# Tuning a nanobody against a Panacea domain protein

The target was a bacterial antitoxin SocA-like Panacea domain-containing protein. Its binding site spanned several helices and neighbouring loops, mixing aromatic and aliphatic side chains with polar and acidic ones.

Target sequence: MLTSLDVAEYFISMQTDDAGDAISNLKLQKLLYYAQGYSLALRDGPLFNDDFQAWEHGPVIPAIYRRFSKYRSGAIPKPENFSLKKYSAEEREFLDDIYYTYGQFSAWALREMSHQTTPWKEAARNEIISRESMKQFFKTQVDNDQTQTIPNHC

Starting nanobody: DVQLQESGGGSVQAGGSLTLSCTASGLVYRILLMGWYRQAPGKERELIATIVGGTITYYKDSVQGRFIITRDNTGDNTKSTVTLQMNRLKPEDTAVYYCNTIELRGGQSTWGQGTRVTVSS

Folding the sequences together gives this model.
Amino acid sequence: MLTSLDVAEYFISMQTDDAGDAISNLKLQKLLYYAQGYSLALRDGPLFNDDFQAWEHGPVIPAIYRRFSKYRSGAIPKPENFSLKKYSAEEREFLDDIYYTYGQFSAWALREMSHQTTPWKEAARNEIISRESMKQFFKTQVDNDQTQTIPNHC
Amino acid sequence: DVQLQESGGGSVQAGGSLTLSCTASGLVYRILLMGWYRQAPGKERELIATIVGGTITYYKDSVQGRFIITRDNTGDNTKSTVTLQMNRLKPEDTAVYYCNTIELRGGQSTWGQGTRVTVSS
């Protein structure tokens, strides 16, 4: 299982030198939120074990926030020794899809979008956002397939 | 592959309203990102409104409160229709409007041909 830092470094590694592609701490937290939410909905399990808290500016993993707080609102530098070896092909495809979908938005836009999600809205401020509420919400956000739980005979 | 069809453009007086439509066909069961861009003459194409997954929206500040993006989920799963209700139109809203969609796994981005909106004073 990946750590939240593994996923964070993956997204940070994808940013380009273009100013519009910069990943700040705020933007990173939102990308992590969407990655975990869609993992719970589409992959039938969490991508990492950390929980999100419902902060004023949206969902945050506190340990990751503190890890990158020294960059304030600026772009987080790419990891020096980044390697794709720890990521399976399926994991890379999934993370790329999240990045291509959400990476085009500014940190502020992603914040505003996260405020529309039920898990953030219904959690008390600064309290843990439950994985069950994330799973239930993000299942409604995919086109689907709400009947795909019954095994076929073999 | 995904096919996009825009419609609903036209000419209107300032203060008027128009509704743009975008129908996407050939969709796969994934996260749907559908959005509206516009391009005024001599300017770069800009994202003005997006709907992700059917309920989450983004609006550029210049259209916030005047434009409303919605997704019609009553069709079959091979088509999706997204509308842009444009109210209190200004001459500055004059542009060609384009819709776009990206599937999570496919990463496919296919531009429609655009629909022209002209707002006269």

All structures and effects on binding here were computed from a model's view of the interface, and none was measured. Residues are numbered sequentially along each chain, without an antibody numbering scheme.

In the starting model, all three of the nanobody's binding loops reached the target. CDR1 lay against target Tyr38, Leu42, Thr101 and Phe105, CDR2 covered a surface that included Tyr102, Met113, Gln116 and Gln141, and CDR3 met Asp97. A script chose the mutations and applied each set to the best design so far, called the baseline. Every mutated residue belongs to the nanobody.

Trial 1. Leu32Tyr in CDR1 was paired with Ile102Val in CDR3. Leu32 had no stable target contact, and Ile102 only grazed target Tyr100 and Gln104. With these mutations, predicted binding went down, so the baseline stayed. Neither position found a new partner, but the nanobody shifted. Its Thr57 and Asn73 gained contacts, while its Arg105 lost a backbone hydrogen bond to target Asp97. The cost may have come from that repositioning.

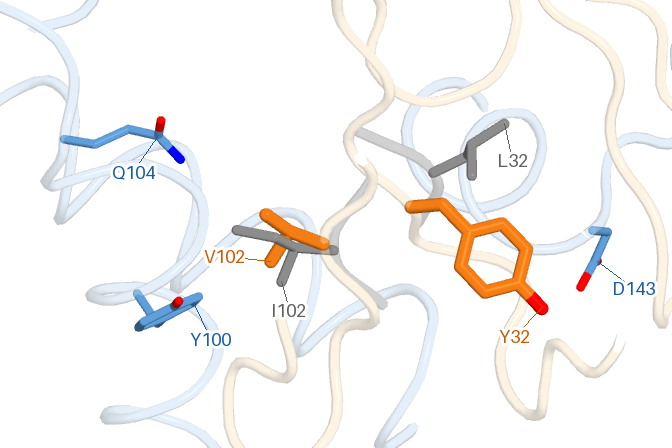
Leu32Tyr and Ile102Val with target Tyr100, Gln104 and Asp143, showing old side chains in gray, new ones in orange and target residues in blue. Only one of the repeated predictions is pictured each time, with dashes for its possible hydrogen bonds; only those that persist from model to model count as bonds in the text.

Trial 2. Gly54Val in CDR2 came with Gln108Arg in CDR3. Gly54 brushed target Gln141, while Gln108 had no regular partner. Predicted affinity increased, and the pair entered the baseline. Val54 packed against Gln141 and made a backbone hydrogen bond to it, nanobody Thr55 added a similar bond, and nanobody Ile56 reached target Thr117. Arg108 made no lasting contact, so a better-seated CDR2 seems the likelier explanation, though neither mutation was tested alone.

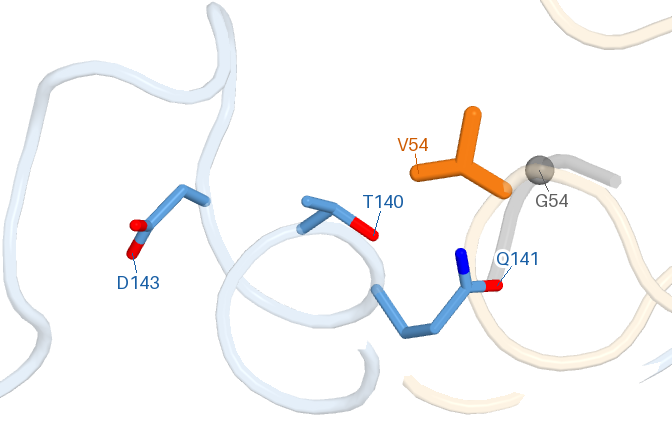
Gly54Val beside target Thr140, Gln141 and Asp143.

Trial 3. Leu32Phe was combined with Gly53Leu in CDR2. Leu32 now rested on target Tyr38 and Thr101, and Gly53 just reached Gln141. The variant was dropped, with far worse predicted binding. Leu53 packed against target Tyr38 and Gln141, but the pose moved, Phe32 made no consistent contact, and nanobody Val52 and Val54 lost interactions. The added bulk may have pushed CDR2 out of place.

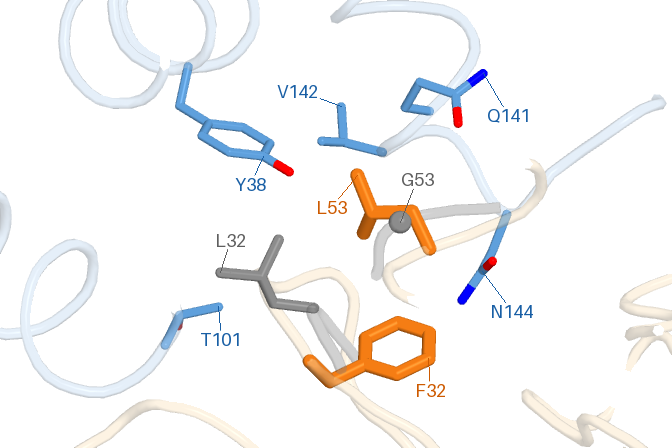
Gly53Leu and Leu32Phe near target Tyr38, Thr101 and Gln141.

Trial 4. Ile56His and Leu104Lys replaced two hydrophobic residues. Ile56 in CDR2 sat against target Met113, Thr117 and Phe137, and Leu104 in CDR3 touched Leu42. The variant looked like a far worse binder than the baseline in the prediction and was discarded. It could not be placed reliably on the target, leaving no new contacts to read. Polar side chains plausibly suited these largely greasy surfaces poorly.

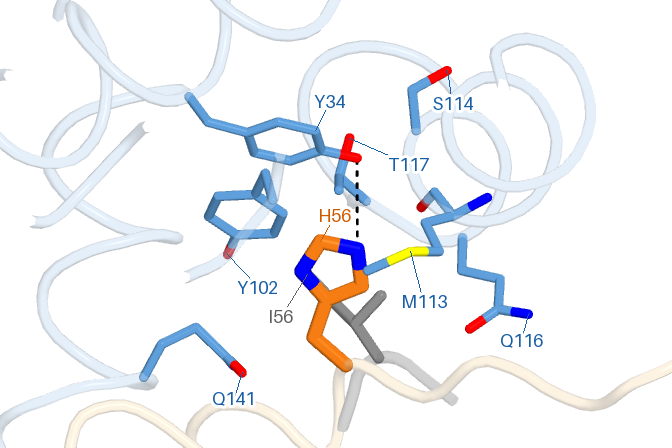
Ile56His with target Tyr102, Met113, Gln116 and Thr117.

Trial 5. Tyr58Glu in CDR2 accompanied Ile102Val. Tyr58 lay on target Phe105 and Ala109, and Ile102 on Tyr100. With both in place, the target was predicted to be engaged far less well than by the baseline, which was retained. The new residues kept the same partners, but nanobody Tyr37 lost its hydrogen bond to target Gln104, and nanobody Ile56 left Thr117. Replacing an aromatic ring with a charge beside Phe105 was probably costly, although the smaller valine may have contributed.

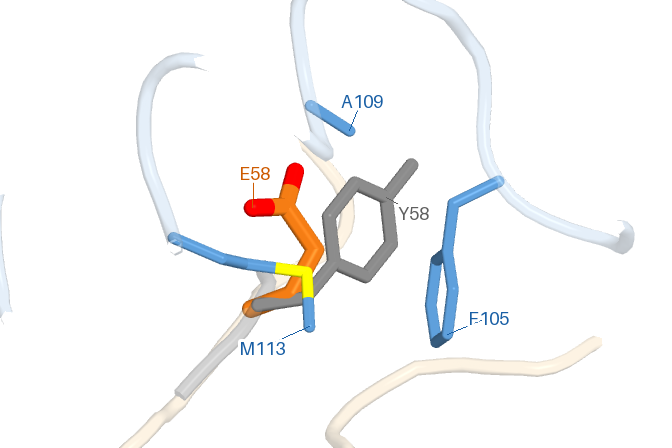
Tyr58Glu beside target Phe105, Ala109 and Met113.

Trial 6. Leu32Asp was joined by Thr57Val in CDR2. Leu32 contacted target Tyr38 and Thr101, while Thr57 made a backbone hydrogen bond to Gln116. With these installed, the nanobody was modelled as an inferior binder and set aside. Val57 preserved the backbone bond, but Asp32 had no stable partner, which suggests that lost hydrophobic packing mattered.

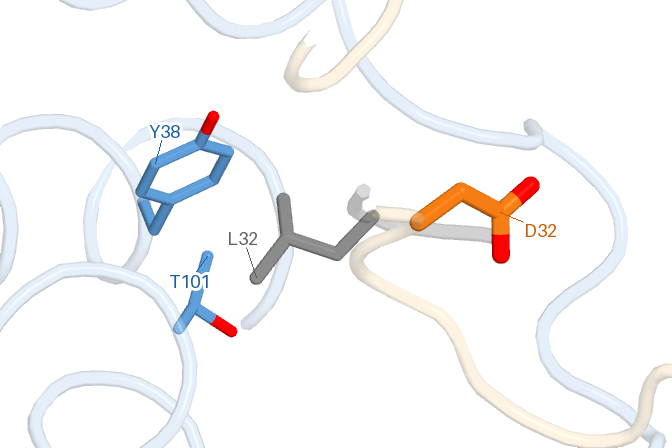
Leu32Asp with target Tyr38 and Thr101.

Trial 7. Val54Lys and Thr55Ser changed neighbours in CDR2. Both old residues hydrogen-bonded to target Gln141, and Val54 also packed against it. When the pair was applied, computed binding went up, giving a new baseline. The Gln141 interactions survived, and Lys54 added packing and a salt bridge with target Asp143. That charge pairing likely helped, while serine retained the hydroxyl group that threonine had offered.

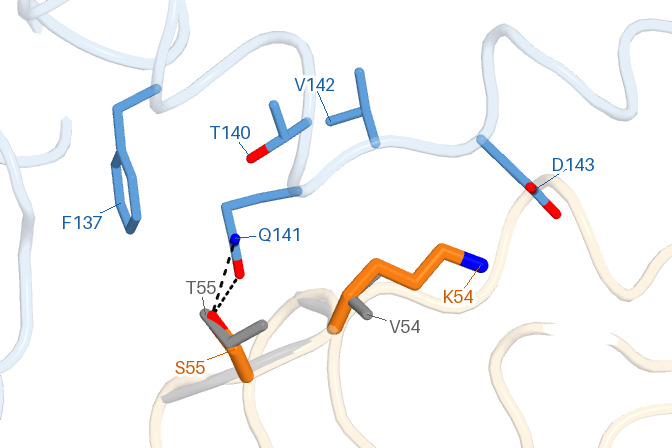
Val54Lys and Thr55Ser near target Phe137, Gln141 and Asp143.

Trial 8. Leu32Ile, Val52Leu and Ile56Tyr were made together. Leu32 touched target Tyr38 and Thr101. In CDR2, Val52 met target Tyr102, Phe105 and Met113, and Ile56 met Met113, Thr117 and Phe137. Predicted affinity decreased sharply, and the baseline stood. No trustworthy binding pose emerged. The larger side chains at 52 and 56 may have crowded their shared surface, but no single mutation can be blamed.

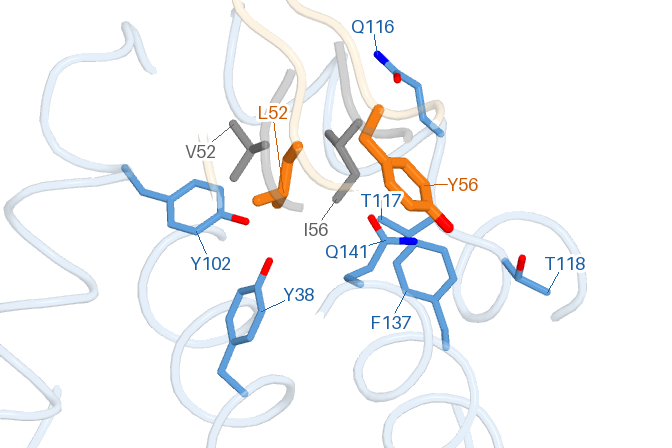
Ile56Tyr and Val52Leu, overlaid on the earlier design's pose, with target Tyr102, Thr117 and Phe137.

Trial 9. Lys54Gly and Ser55Thr restored two starting residues, alongside Ile56Leu. Lys54 and Ser55 held target Gln141, Lys54 also paired with Asp143, and Ile56 occupied its patch by Met113. This variant was rejected, as it was expected to bind far worse. The salt bridge and the backbone bonds to Gln141 disappeared, and Leu56 touched target Gln116 in place of Met113. A looser hold on the target loop and altered packing could both have contributed.

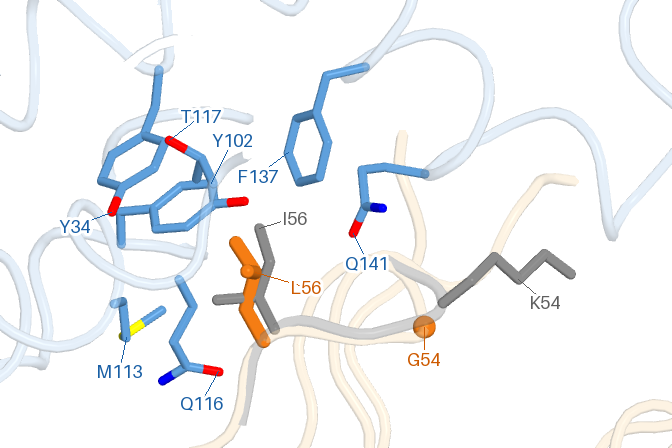
Ile56Leu and Lys54Gly among target Met113, Gln116, Phe137 and Gln141.

Trial 10. Gly53Asn was paired with Thr57Ser. Gly53 skimmed target Gln141, and Thr57 bonded to Gln116 through both backbone and side chain. In the model, this looked like a much poorer binder than the baseline, and it was not kept. Asn53 hydrogen-bonded to target Tyr38 and leaned on Gln141, and nanobody Asn77 gained a bond to target Asn144. Ser57 kept only the backbone bond. These contacts hardly explain so large a fall, though position 53 may need glycine's small size or flexibility.

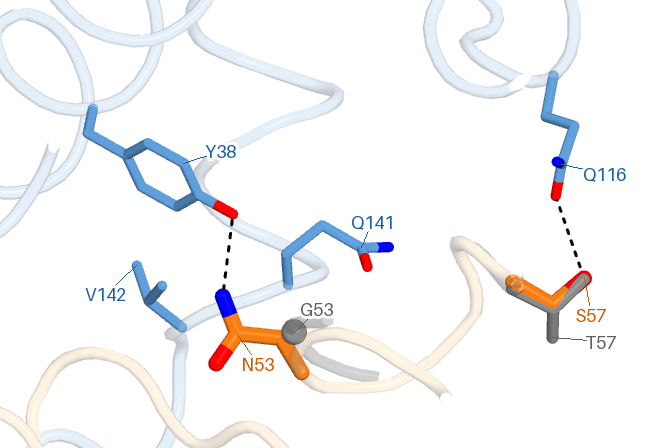
Thr57Ser and Gly53Asn with target Tyr38, Gln116 and Gln141.

Trial 11. Tyr29Ser, Lys54His and Gly107His changed all three loops. Tyr29 grazed target Gln146, Lys54 engaged Gln141 and Asp143, and Gly107 had a backbone hydrogen bond to Asp97. The target was predicted to be engaged better than by the baseline, so all three were carried forward. His107 kept the backbone bond and added packing against target Asp96 and Tyr100. His54 still held Gln141 and hydrogen-bonded to Asp143, which gained a salt bridge from nanobody framework residue Arg71. Ser29 made only glancing contacts, so the benefit more plausibly arose around the histidines.

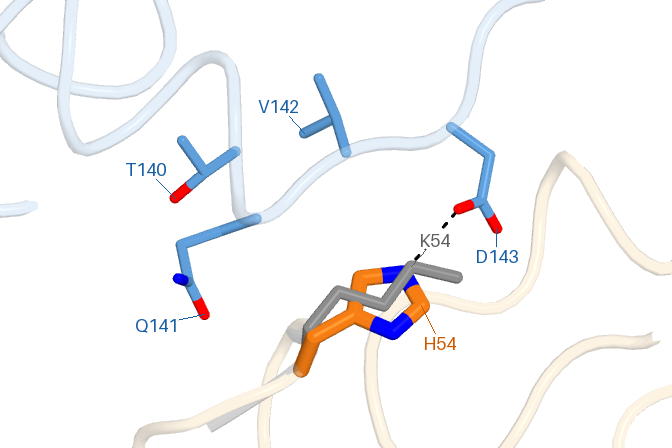
Lys54His beside target Thr140, Gln141, Val142 and Asp143.

Trial 12. Ser29Glu, Thr57Val and Ile102Thr came next. Ser29 lightly touched target residues Asp143 to Asp145, Thr57 bonded to Gln116, and Ile102 rested on Tyr100. With these installed, the nanobody was a weaker predicted binder, and the baseline remained. Glu29 sat near acidic residues, Val57 lacked the side-chain hydrogen bond, and Thr102 lost Tyr100. Nanobody Gly106 also lost its bonds to target Glu93 and Asp97. Charge repulsion and lost contacts were both possible causes.

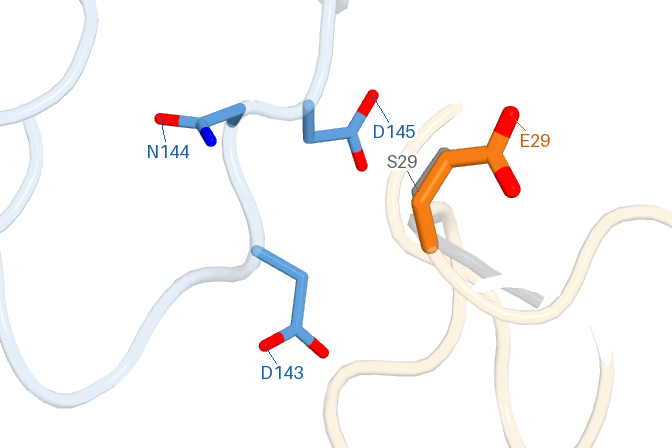
Ser29Glu near target Asp143, Asn144 and Asp145.

Trial 13. Leu104Ala and Ser109Glu altered CDR3, where Leu104 contacted target Leu42 and Asp97, and Ser109 touched Tyr100. Predicted binding stayed about flat, and the baseline was unchanged. Ala104 kept only Asp97, and Glu109 scarcely reached Tyr100. As the pose shifted, nanobody Leu32 and Tyr37 lost contacts, while its Arg30 picked up target Leu42 and Asp143. Gains and losses may have cancelled.

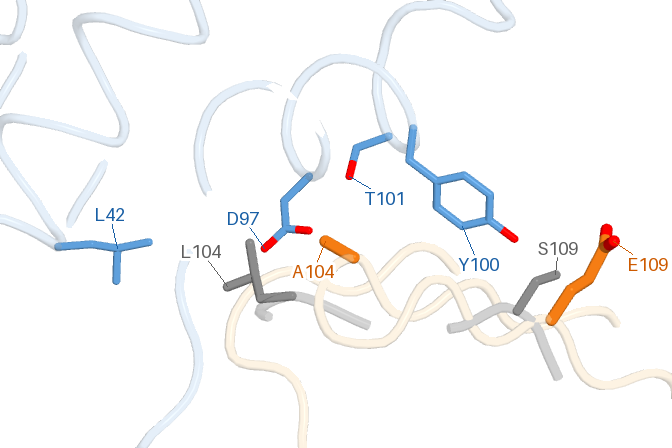
Leu104Ala and Ser109Glu with target Leu42, Asp97 and Tyr100.

Trial 14. Leu33Asn in CDR1 was combined with Gly53His. Leu33 packed against target Thr101 and Phe105, while Gly53 sat at the edge of Gln141. Computed affinity decreased steeply relative to the baseline, and the pair was discarded. Asn33 lost the packing. His53 hydrogen-bonded to target Tyr38, but nanobody Leu32 lost that tyrosine, and nanobody His54 and Arg71 lost their bonds to target Asp143. Reduced hydrophobic contact and crowding at 53 were both plausible reasons.

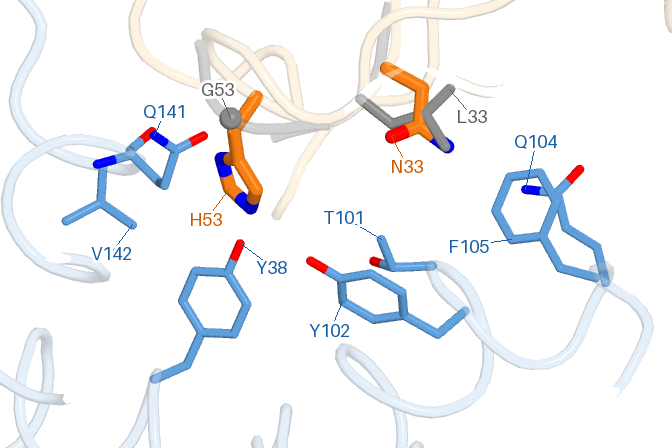
Leu33Asn and Gly53His among target Tyr38, Thr101, Phe105 and Gln141.

Trial 15. Gly106Ala and His107Arg changed neighbours in CDR3. Gly106 made backbone hydrogen bonds to target Glu93 and Asp97, and His107 contacted Asp96, Asp97 and Tyr100. The prediction showed no real gain or loss, so the baseline stayed. Arg107 kept the packing and formed salt bridges with Asp96 and Asp97, but both positions lost their backbone bonds. The new charge pairs perhaps only made up for that loss.

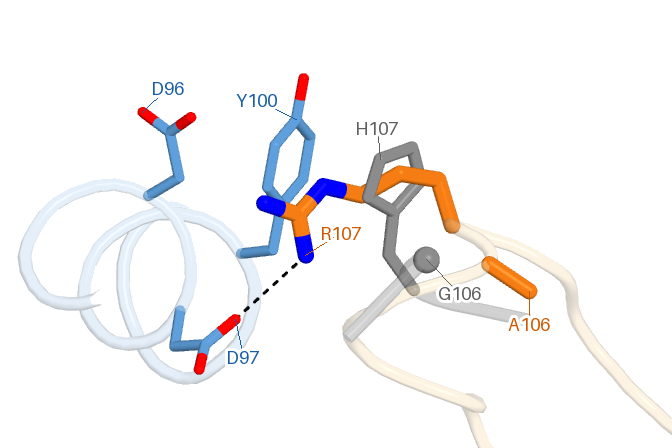
His107Arg and Gly106Ala with target Asp96, Asp97 and Tyr100, the old nanobody overlaid on the new pose.

The best design came from trial 11 and was predicted to bind far better than the start, with a confidently modelled interface. It carried Tyr29Ser, Gly54His, Thr55Ser, Gly107His and Gln108Arg.

Final nanobody: DVQLQESGGGSVQAGGSLTLSCTASGLVSRILLMGWYRQAPGKERELIATIVGHSITYYKDSVQGRFIITRDNTGDNTKSTVTLQMNRLKPEDTAVYYCNTIELRGHRSTWGQGTRVTVSS

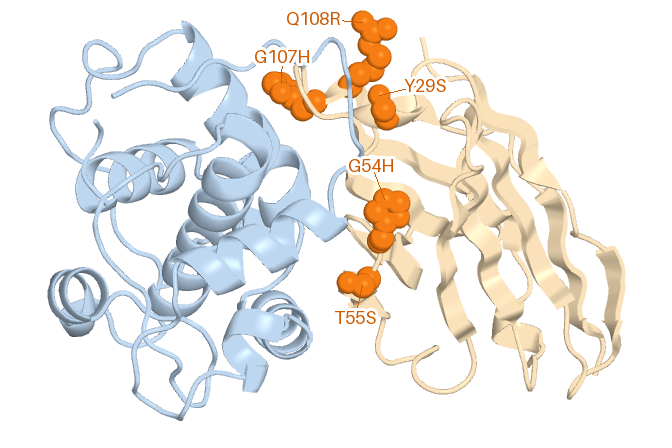
The final complex, with the target in pale blue, the nanobody in pale orange and side chains that differ from the start as orange spheres.

The predictions favored a hydrophobic centre, with nanobody Leu32, Leu33, Val52, Ile56 and Tyr58 covering target Tyr38, Thr101, Phe105, Met113 and Phe137. Beside it, they favored a polar grip from CDR2: histidine or lysine at 54 for target Gln141 and Asp143, a small hydroxyl side chain at 55 for Gln141, and threonine at 57 for Gln116. In CDR3, the best model placed Ile102 and His107 against target Tyr100 and made backbone bonds to Glu93 and Asp97. Positions 104, 106, 107 and 109 tolerated some change.

The predictions argued against replacing nanobody Gly53, swapping Leu32 or Ile56 even for similar residues, and putting polar or charged groups into the hydrophobic centre. Because mutations always came in groups, these are patterns across trials and not isolated effects. Position 53 offered the clearest caution: every replacement gained target contacts, yet every variant carrying one was predicted to bind far worse.